# Side-chain changes in a minibinder against a SPOR domain-containing protein

The site on this SPOR domain-containing protein poses a mixed chemical problem. It spans a helix, strands and connecting loops, where aliphatic side chains lie among charged ones and polar backbone groups. A binder has to cover the nonpolar surface while compensating any polar group that it takes out of water.

Target sequence: MMVAVLMLAGCGAGEPDKPAKVQAPAVAQVAVPQWDVLVAEPKAVSDLTDRLIEHGFPSFVAVRDGKERVLLGPFNSRAEAEEKRAQLAMKMSYAASVVDHPQ

Starting binder, a helical design of 90 residues: SEELAEAYRRQMRAAFKAYSEAVNEAESIEELETVINAALMFKEMIYMELKEELPEGEGKELRKKLKKGVKKVVEEIRERIEELEAEANN

Predicted starting complex, target first:
Amino acid sequence: MMVAVLMLAGCGAGEPDKPAKVQAPAVAQVAVPQWDVLVAEPKAVSDLTDRLIEHGFPSFVAVRDGKERVLLGPFNSRAEAEEKRAQLAMKMSYAASVVDHPQ
Amino acid sequence: SEELAEAYRRQMRAAFKAYSEAVNEAESIEELETVINAALMFKEMIYMELKEELPEGEGKELRKKLKKGVKKVVEEIRERIEELEAEANN
Repeated sequence: MMVAVLMLAGCGAGEPDKPAKVQAPAVAQVAVPQWDVLVAEPKAVSDLTDRLIEHGFPSFVAVRDGKERVLLGPFNSRAEAEEKRAQLAMKMSYAASVVDHPQ
Repeated sequence: SEELAEAYRRQMRAAFKAYSEAVNEAESIEELETVINAALMFKEMIYMELKEELPEGEGKELRKKLKKGVKKVVEEIRERIEELEAEANN
């Protein structure tokens, strides 16, 4: 019964990776750098995400420094993240900053 | 129709109960992130269905309840984050 709720909604953020049992130490894994846009607008999370999607800014929530935060991303270049930050400021007047996406 | 509106009410009530239970059972920040993003996706999906399937009066009332329910889940998650952080500091 509870499984159905998580299955209904679980496609977007929580895809589990398979355990990496075969990783030989001869090749170090290289993290691919990514960037997020951290939205600084002082609105409740649920209101902020509503406004963002209405204006064409899909977002996600992560916990940063013990607080729920709304972010755009991840982006594969800093320039792309900065472009989205600028679009957000221009279209909605929301303050935001480009930050590293944690690996 | 009233039958459809009641079906949505039941679905929303069941979903919020399940999210609240998942928040209470979560033992990591990662689990809480999963729950909040699931609740937000649920909100977006149901919001669109209520606009498309119900007359404006009934649909508006239910969209308001939907937003209120998600706000409550987000508040519960904030409280749970504080509990987990307090445990880690002890």

All structures and effects described here come from computation, and none has been measured. Each trial makes a change to the running best and is compared with it.

## Helix 2 at the target strand, and the edge of helix 1

Trial 1 makes the change Asn37Asp in binder helix 2, where the asparagine forms a hydrogen bond to the backbone of target Val61. The change is predicted to destabilize the complex strongly, and no reliable binding pose emerges. Aspartate is nearly the same shape as asparagine but is charged and lacks the amide NH2, which suggests that the target backbone needs a hydrogen-bond donor here.

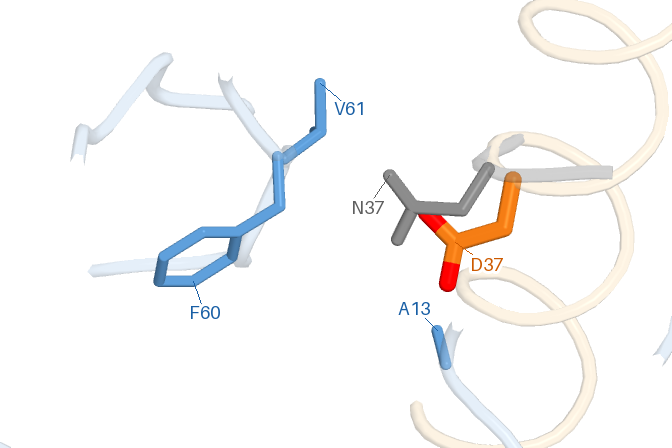
Asn37Asp laid onto the earlier pose, with the old side chain in gray, the new one in orange and target Ala13, Phe60 and Val61 in blue. Each close-up shows one of several predicted models, with close polar atoms joined by dashes; the text follows the consensus of the predictions, so the two can differ.

Trial 2 replaces the same partner of target Val61 with a smaller polar residue, Asn37Ser. The predicted effect is strongly negative, and the binder's placement is again uncertain. Serine can donate a hydrogen bond, but its hydroxyl probably falls short of the strand.

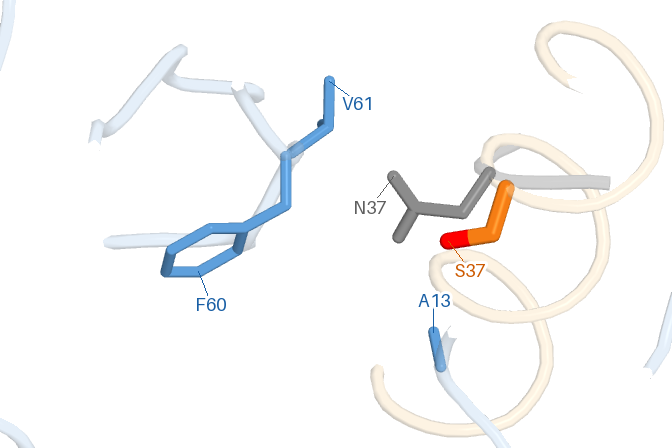
Asn37Ser laid onto the earlier pose, near target Ala13, Phe60 and Val61.

In trial 3, Ala18Lys alters a helix 1 residue that only grazes target Val5. The predicted effect is neutral, so the starting design remains the running best. The lysine finds no lasting partner. As the pose shifts, binder Arg78 comes to rest against target Glu68 and binder Ile81 leaves it, an exchange that may roughly cancel out.

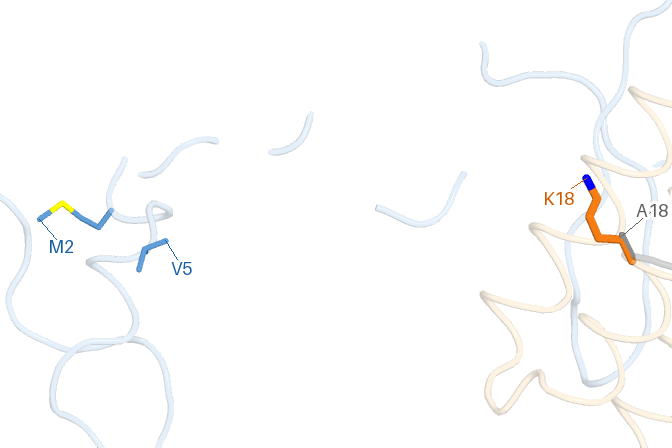
Ala18Lys with target Met2 and Val5.

Trial 4, Asn37Glu, returns to the residue bonded to the backbone of target Val61. It is predicted to destabilize the complex greatly and yields no well-defined pose. Glutamate, like aspartate, offers a carboxylate where a donor seems to be needed, and it is also longer than asparagine.

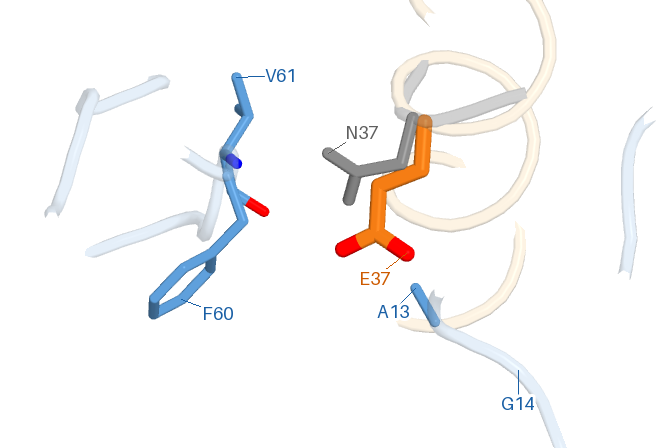
Asn37Glu laid onto the earlier pose, near target Ala13, Gly14, Phe60 and Val61.

## Helix 2 across the target helix and strand

Trial 5 introduces Glu44Gln farther along helix 2, where the glutamate lies against target Ile53. The change is predicted to stabilize the complex, and the variant becomes the running best. Glutamine keeps that contact in a shifted pose. A neutral amide is probably easier than a carboxylate to place beside an aliphatic side chain, especially on a target helix that also carries the acidic Asp50 and Glu54.

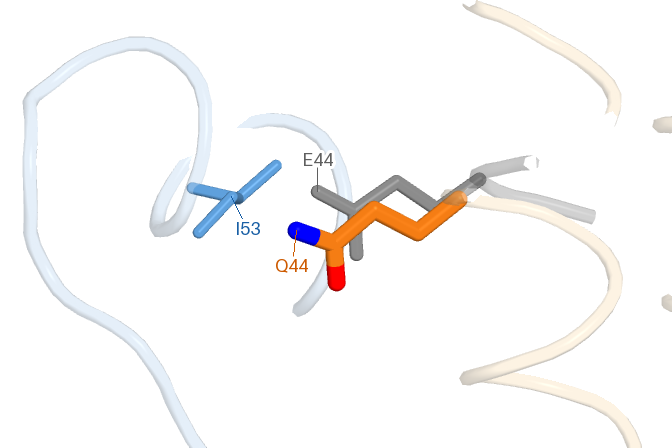
Glu44Gln beside target Ile53.

Trial 6 applies Asn37Asp to this new background, in which the asparagine both rests on target Val61 and bonds to its backbone. The predicted effect is strongly negative, with no dependable pose. Removing a negative charge at binder position 44 evidently does not make one acceptable at position 37.

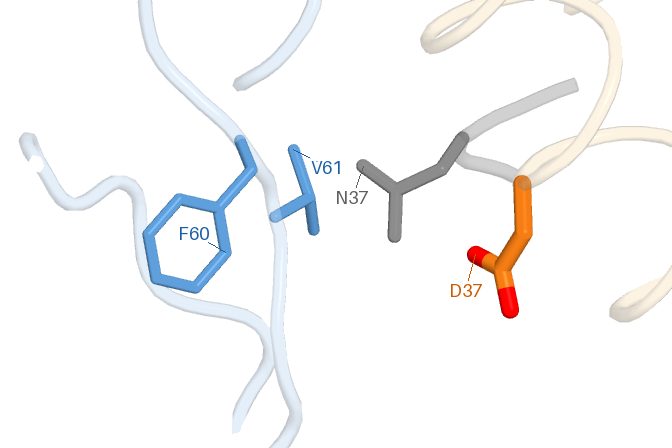
Asn37Asp with target Phe60 and Val61.

Trial 7 makes the change Met48His, one helical turn beyond binder Gln44, at a residue with no consistent target contact. The predicted effect is positive, and the running best now carries Glu44Gln/Met48His. The histidine itself only brushes target Ile53, but the pose shifts so that binder Lys43 meets target Ile53 and binder Tyr47 lies against target Ile53 and Glu54. The benefit therefore appears largely indirect, arising from a better fit of neighboring residues on the target helix.

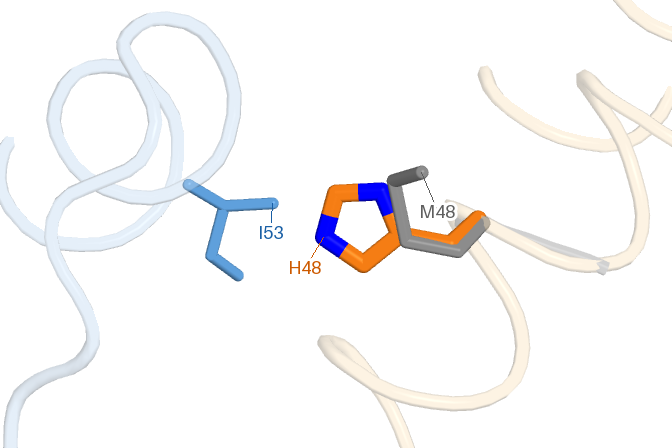
Met48His beside target Ile53, with the old binder laid onto the new pose.

In trial 8, Glu33Asp shortens a helix 2 side chain that lies along target Ala62 and Val63 and hydrogen-bonds to the backbone of the latter. This is predicted to destabilize the complex severely, and the binder can no longer be placed with confidence. Since the charge is unchanged, reach is the likely cause: with one methylene fewer, the carboxylate may miss the backbone.

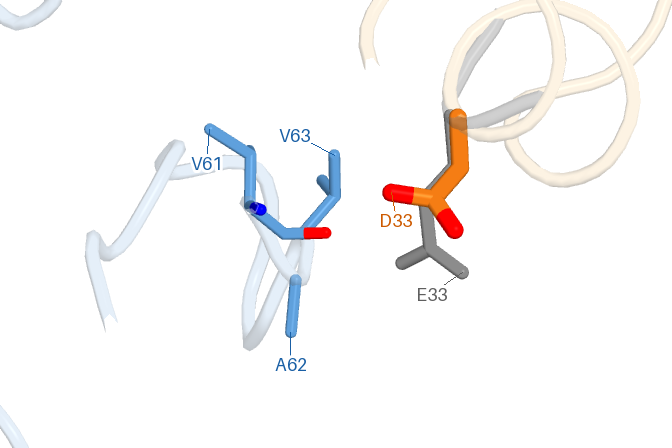
Glu33Asp laid onto the earlier pose, near target Val61, Ala62 and Val63.

Trial 9, Asn37Gln, lengthens the amide side chain that touches target Val61 and bonds to its backbone. A large negative effect is predicted, and no reliable pose results. Glutamine keeps the donor group but carries it farther out. Taken with the aspartate, serine and glutamate variants, this implies that the position needs both the chemistry and the length of asparagine.

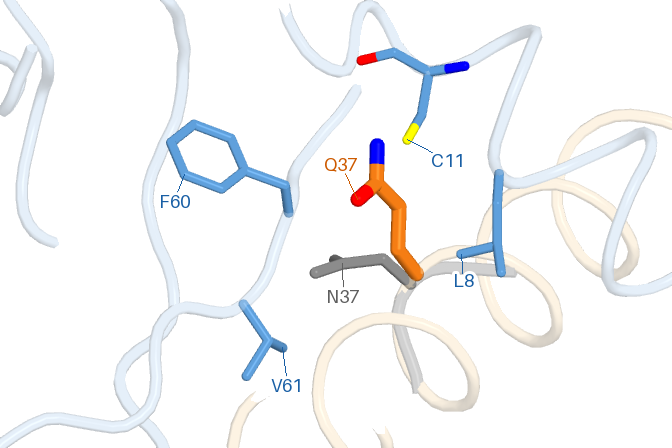
Asn37Gln laid onto the earlier pose, near target Leu8, Cys11, Phe60 and Val61.

## The margins of the interface on helices 1 and 2

Trial 10 places an aromatic ring on helix 1 with Glu21Phe, where the glutamate has no persistent contact with the target. The change is predicted to destabilize the complex. Phenylalanine finds no partner either, and the pose moves. Binder Leu40 slips from target Thr49 to Ser46, binder Lys43 trades target Thr49 and Ile53 for the Ser46 backbone, and binder Ile36 picks up target Glu68. The altered seating may account for the loss, though the contacts do not show why this change causes it.

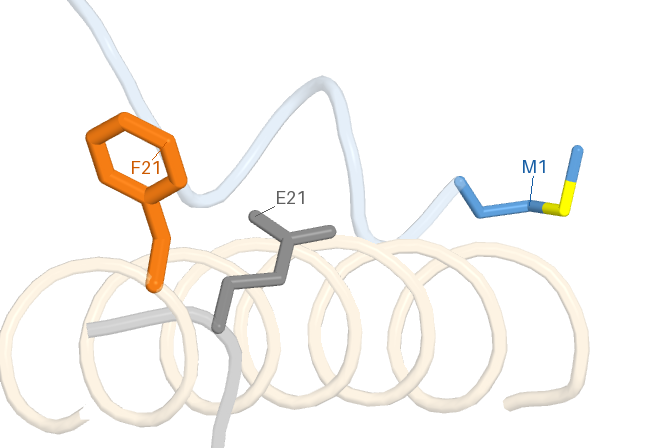
Glu21Phe with target Met1.

In trial 11, Thr34Trp enlarges a helix 2 residue that makes no regular target contact. Its predicted effect is strongly negative. The tryptophan does not engage the target, but in the shifted pose binder Lys43 and Gln44 both leave target Ile53, and the Lys43 hydrogen bond moves from target Thr49 to the Ser46 backbone. A salt bridge from binder Lys71 to target Asp47 and a contact between binder Ile81 and target Gly66 appear, apparently without making up for these losses.

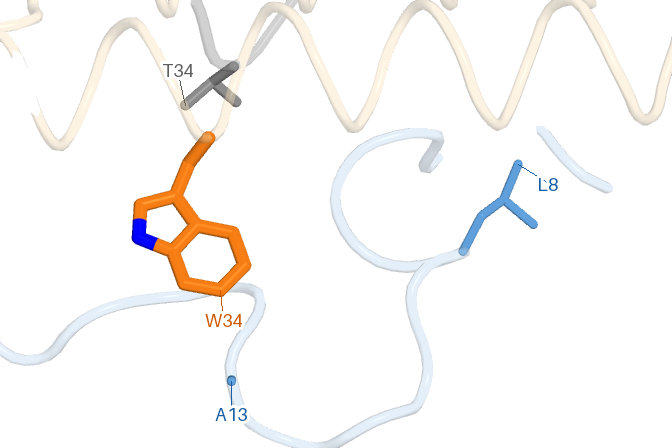
Thr34Trp with target Leu8 and Ala13.

Trial 12, Tyr47Phe, removes the hydroxyl from the helix 2 ring that lies against target Ile53 and Glu54. The predicted effect is negative. The ring loses its hold on the target and the pose shifts, separating binder Leu40 from target Thr49 and binder Lys43 from target Thr49 and Ile53. Binder Ile36, Lys43 and Lys71 instead meet target Glu68, Ser46 and Asp47, respectively. The hydroxyl may help seat the ring at this partly polar patch, although no hydrogen bond from it is identified.

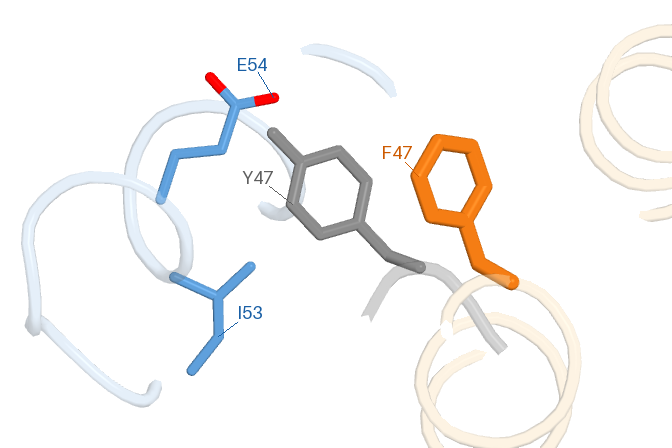
Tyr47Phe with target Ile53 and Glu54.

Trial 13 makes the change Ala38Ile at a helix 2 position in faint contact with target Met7. It is predicted to destabilize the complex. Isoleucine has no stable contact, and binder Lys43 and Tyr47 come away from target Ile53 as the pose moves. Binder Lys43 again exchanges target Thr49 for the Ser46 backbone, while binder Lys71 pairs with target Asp47. Branched bulk next to binder Asn37 may disturb the way helix 2 settles.

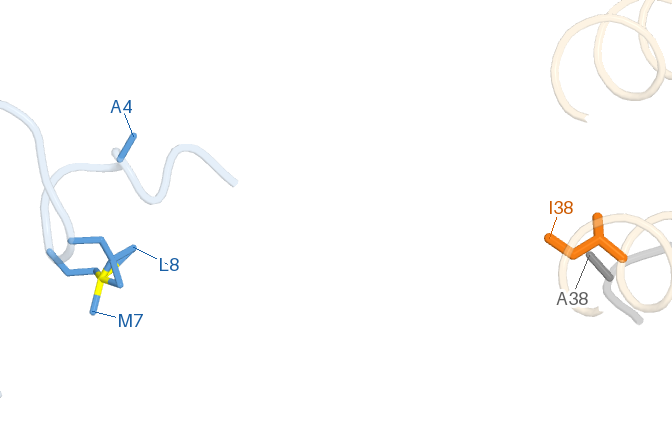
Ala38Ile with target Ala4, Met7 and Leu8.

## The center of helix 2

In trial 14, Leu40Phe replaces a leucine that sits against target Thr49 in the helix and Val61 in the strand. The change is predicted to destabilize the complex strongly, leaving no trustworthy pose. Both residues are hydrophobic, so the likely problem is shape: the space between helix and strand may be too tight for a rigid ring.

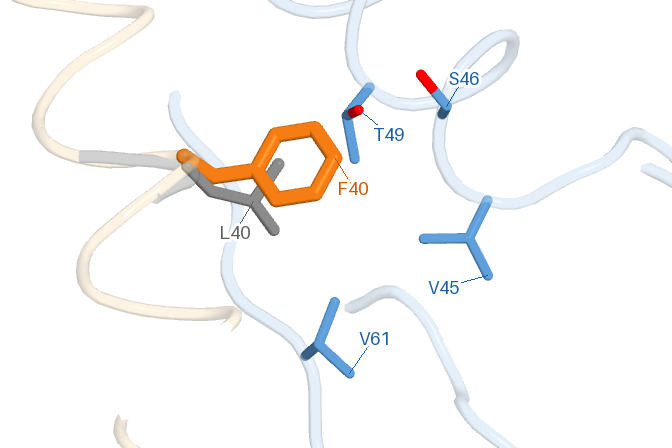
Leu40Phe laid onto the earlier pose, near target Val45, Ser46, Thr49 and Val61.

Trial 15, Gln44Arg, puts a positive charge where the glutamine touches target Ile53 and Pro58. The predicted effect is large and negative. Arginine retains target Ile53 but not Pro58, and the pose shifts. Binder Leu40 and Lys43 move from target Thr49 to Ser46, Lys43 also loses target Ile53, and binder Lys71 pairs with target Asp47. Because glutamine outperforms both glutamate and arginine, this position seems to suit a neutral side chain of moderate length, despite the acidic target residues nearby.

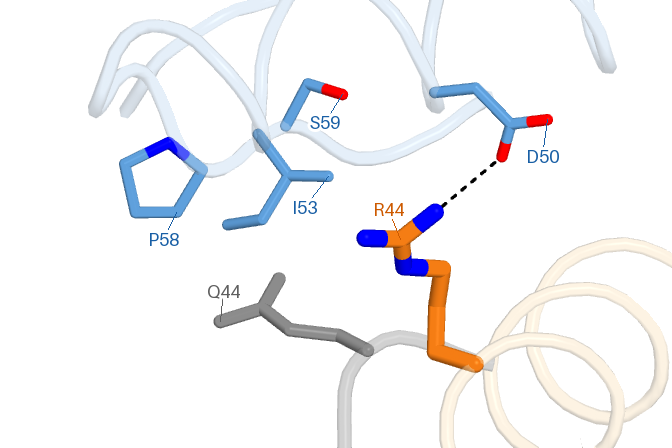
Gln44Arg with target Asp50, Ile53, Pro58 and Ser59.

## Helix 3 along the target helix and loop

Trial 16 introduces Val74Phe in helix 3, where the valine rests on target Val45 and Ser46. This is predicted to stabilize the complex, and the change joins Glu44Gln/Met48His in the running best. Phenylalanine touches the same target residues. Elsewhere, binder Glu33 gains a salt bridge to target Arg64, binder Ile81 reaches target Gly66, and binder Lys43 bonds to the backbone of target Ser46, this time without giving up Thr49. The larger side chain probably fills space that valine left open and tightens the existing fit.

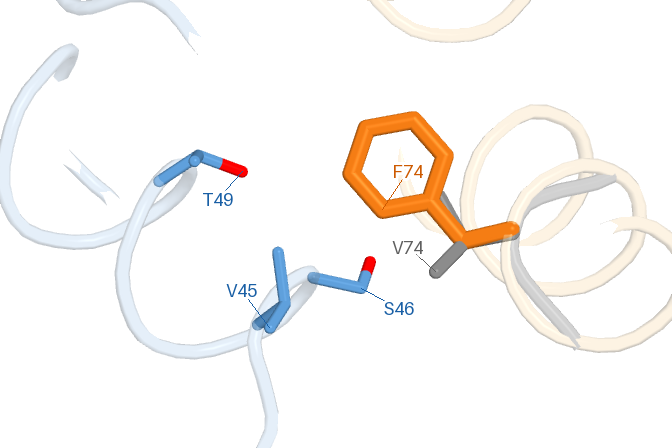
Val74Phe with target Val45, Ser46 and Thr49.

In trial 17, Ile81Asn puts a polar amide in place of a helix 3 side chain that lies against target Val63, Gly66 and Glu68. A negative effect is predicted. Asparagine keeps none of these contacts steadily. The salt bridge from binder Glu33 to target Arg64 also disappears, as do the hydrogen bonds from binder Lys43 and Arg78 to the target backbone at Ser46 and Gly66. Nonpolar packing here likely steadies the polar interactions elsewhere.

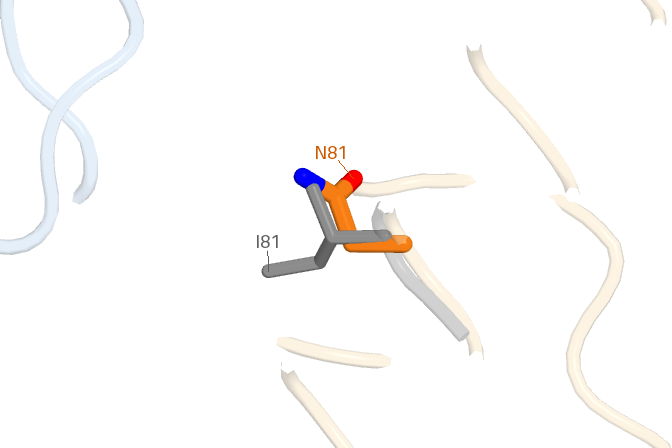
Ile81Asn, with the old binder laid onto the new pose.

Trial 18, Glu85Thr, alters the next turn of helix 3, where the glutamate only skims target Asp65 and Gly66. Predicted stability is essentially unchanged, and the change is not carried forward. Threonine makes no lasting contact, and binder Glu33 loses its hydrogen bond to the backbone of target Val63. Position 85 seems peripheral, although the contacts do not explain why losing that bond costs so little.

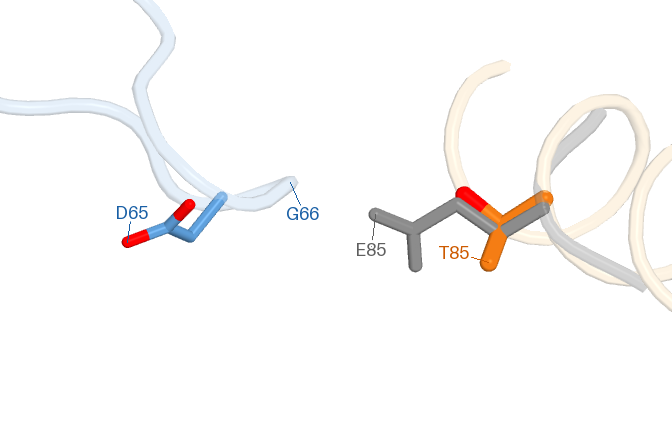
Glu85Thr with target Asp65 and Gly66.

## The interface as a whole

The best design overall is Glu44Gln/Met48His/Val74Phe, and together these changes are predicted to stabilize the complex greatly relative to the start. Its interface is modelled with confidence.

Final binder sequence: SEELAEAYRRQMRAAFKAYSEAVNEAESIEELETVINAALMFKQMIYHELKEELPEGEGKELRKKLKKGVKKVFEEIRERIEELEAEANN

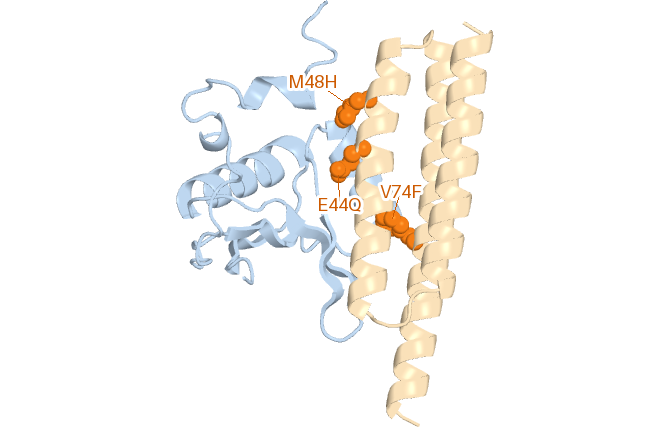
The whole final complex, with the target in pale blue, the binder in pale orange and the side chains that differ from the start as orange spheres.

The predictions favor a binder whose helix 2 meets the target strand with side chains of precise length: asparagine at position 37 for the backbone of target Val61, and glutamate at 33 for that of target Val63. Leucine at binder position 40 fits between the target's helix and strand. Around target Ile53, the preferred arrangement uses binder Lys43, which also bonds to target Ser46, Thr49 and Asp50, along with a neutral glutamine at 44, tyrosine at 47 and a supporting histidine at 48. Helix 3 is best equipped with hydrophobic residues, phenylalanine at 74 against target Val45 and Ser46 and isoleucine at 81 against target Val63.

The predictions argue against replacing binder Asn37, shortening Glu33, putting a ring at 40 or a charge at 44, removing the Tyr47 hydroxyl, or making position 81 polar. They also disfavor bulky hydrophobic residues at binder positions 21, 34 and 38, which gain no steady contact of their own and appear to draw helix 2 away from target Thr49 and Ile53.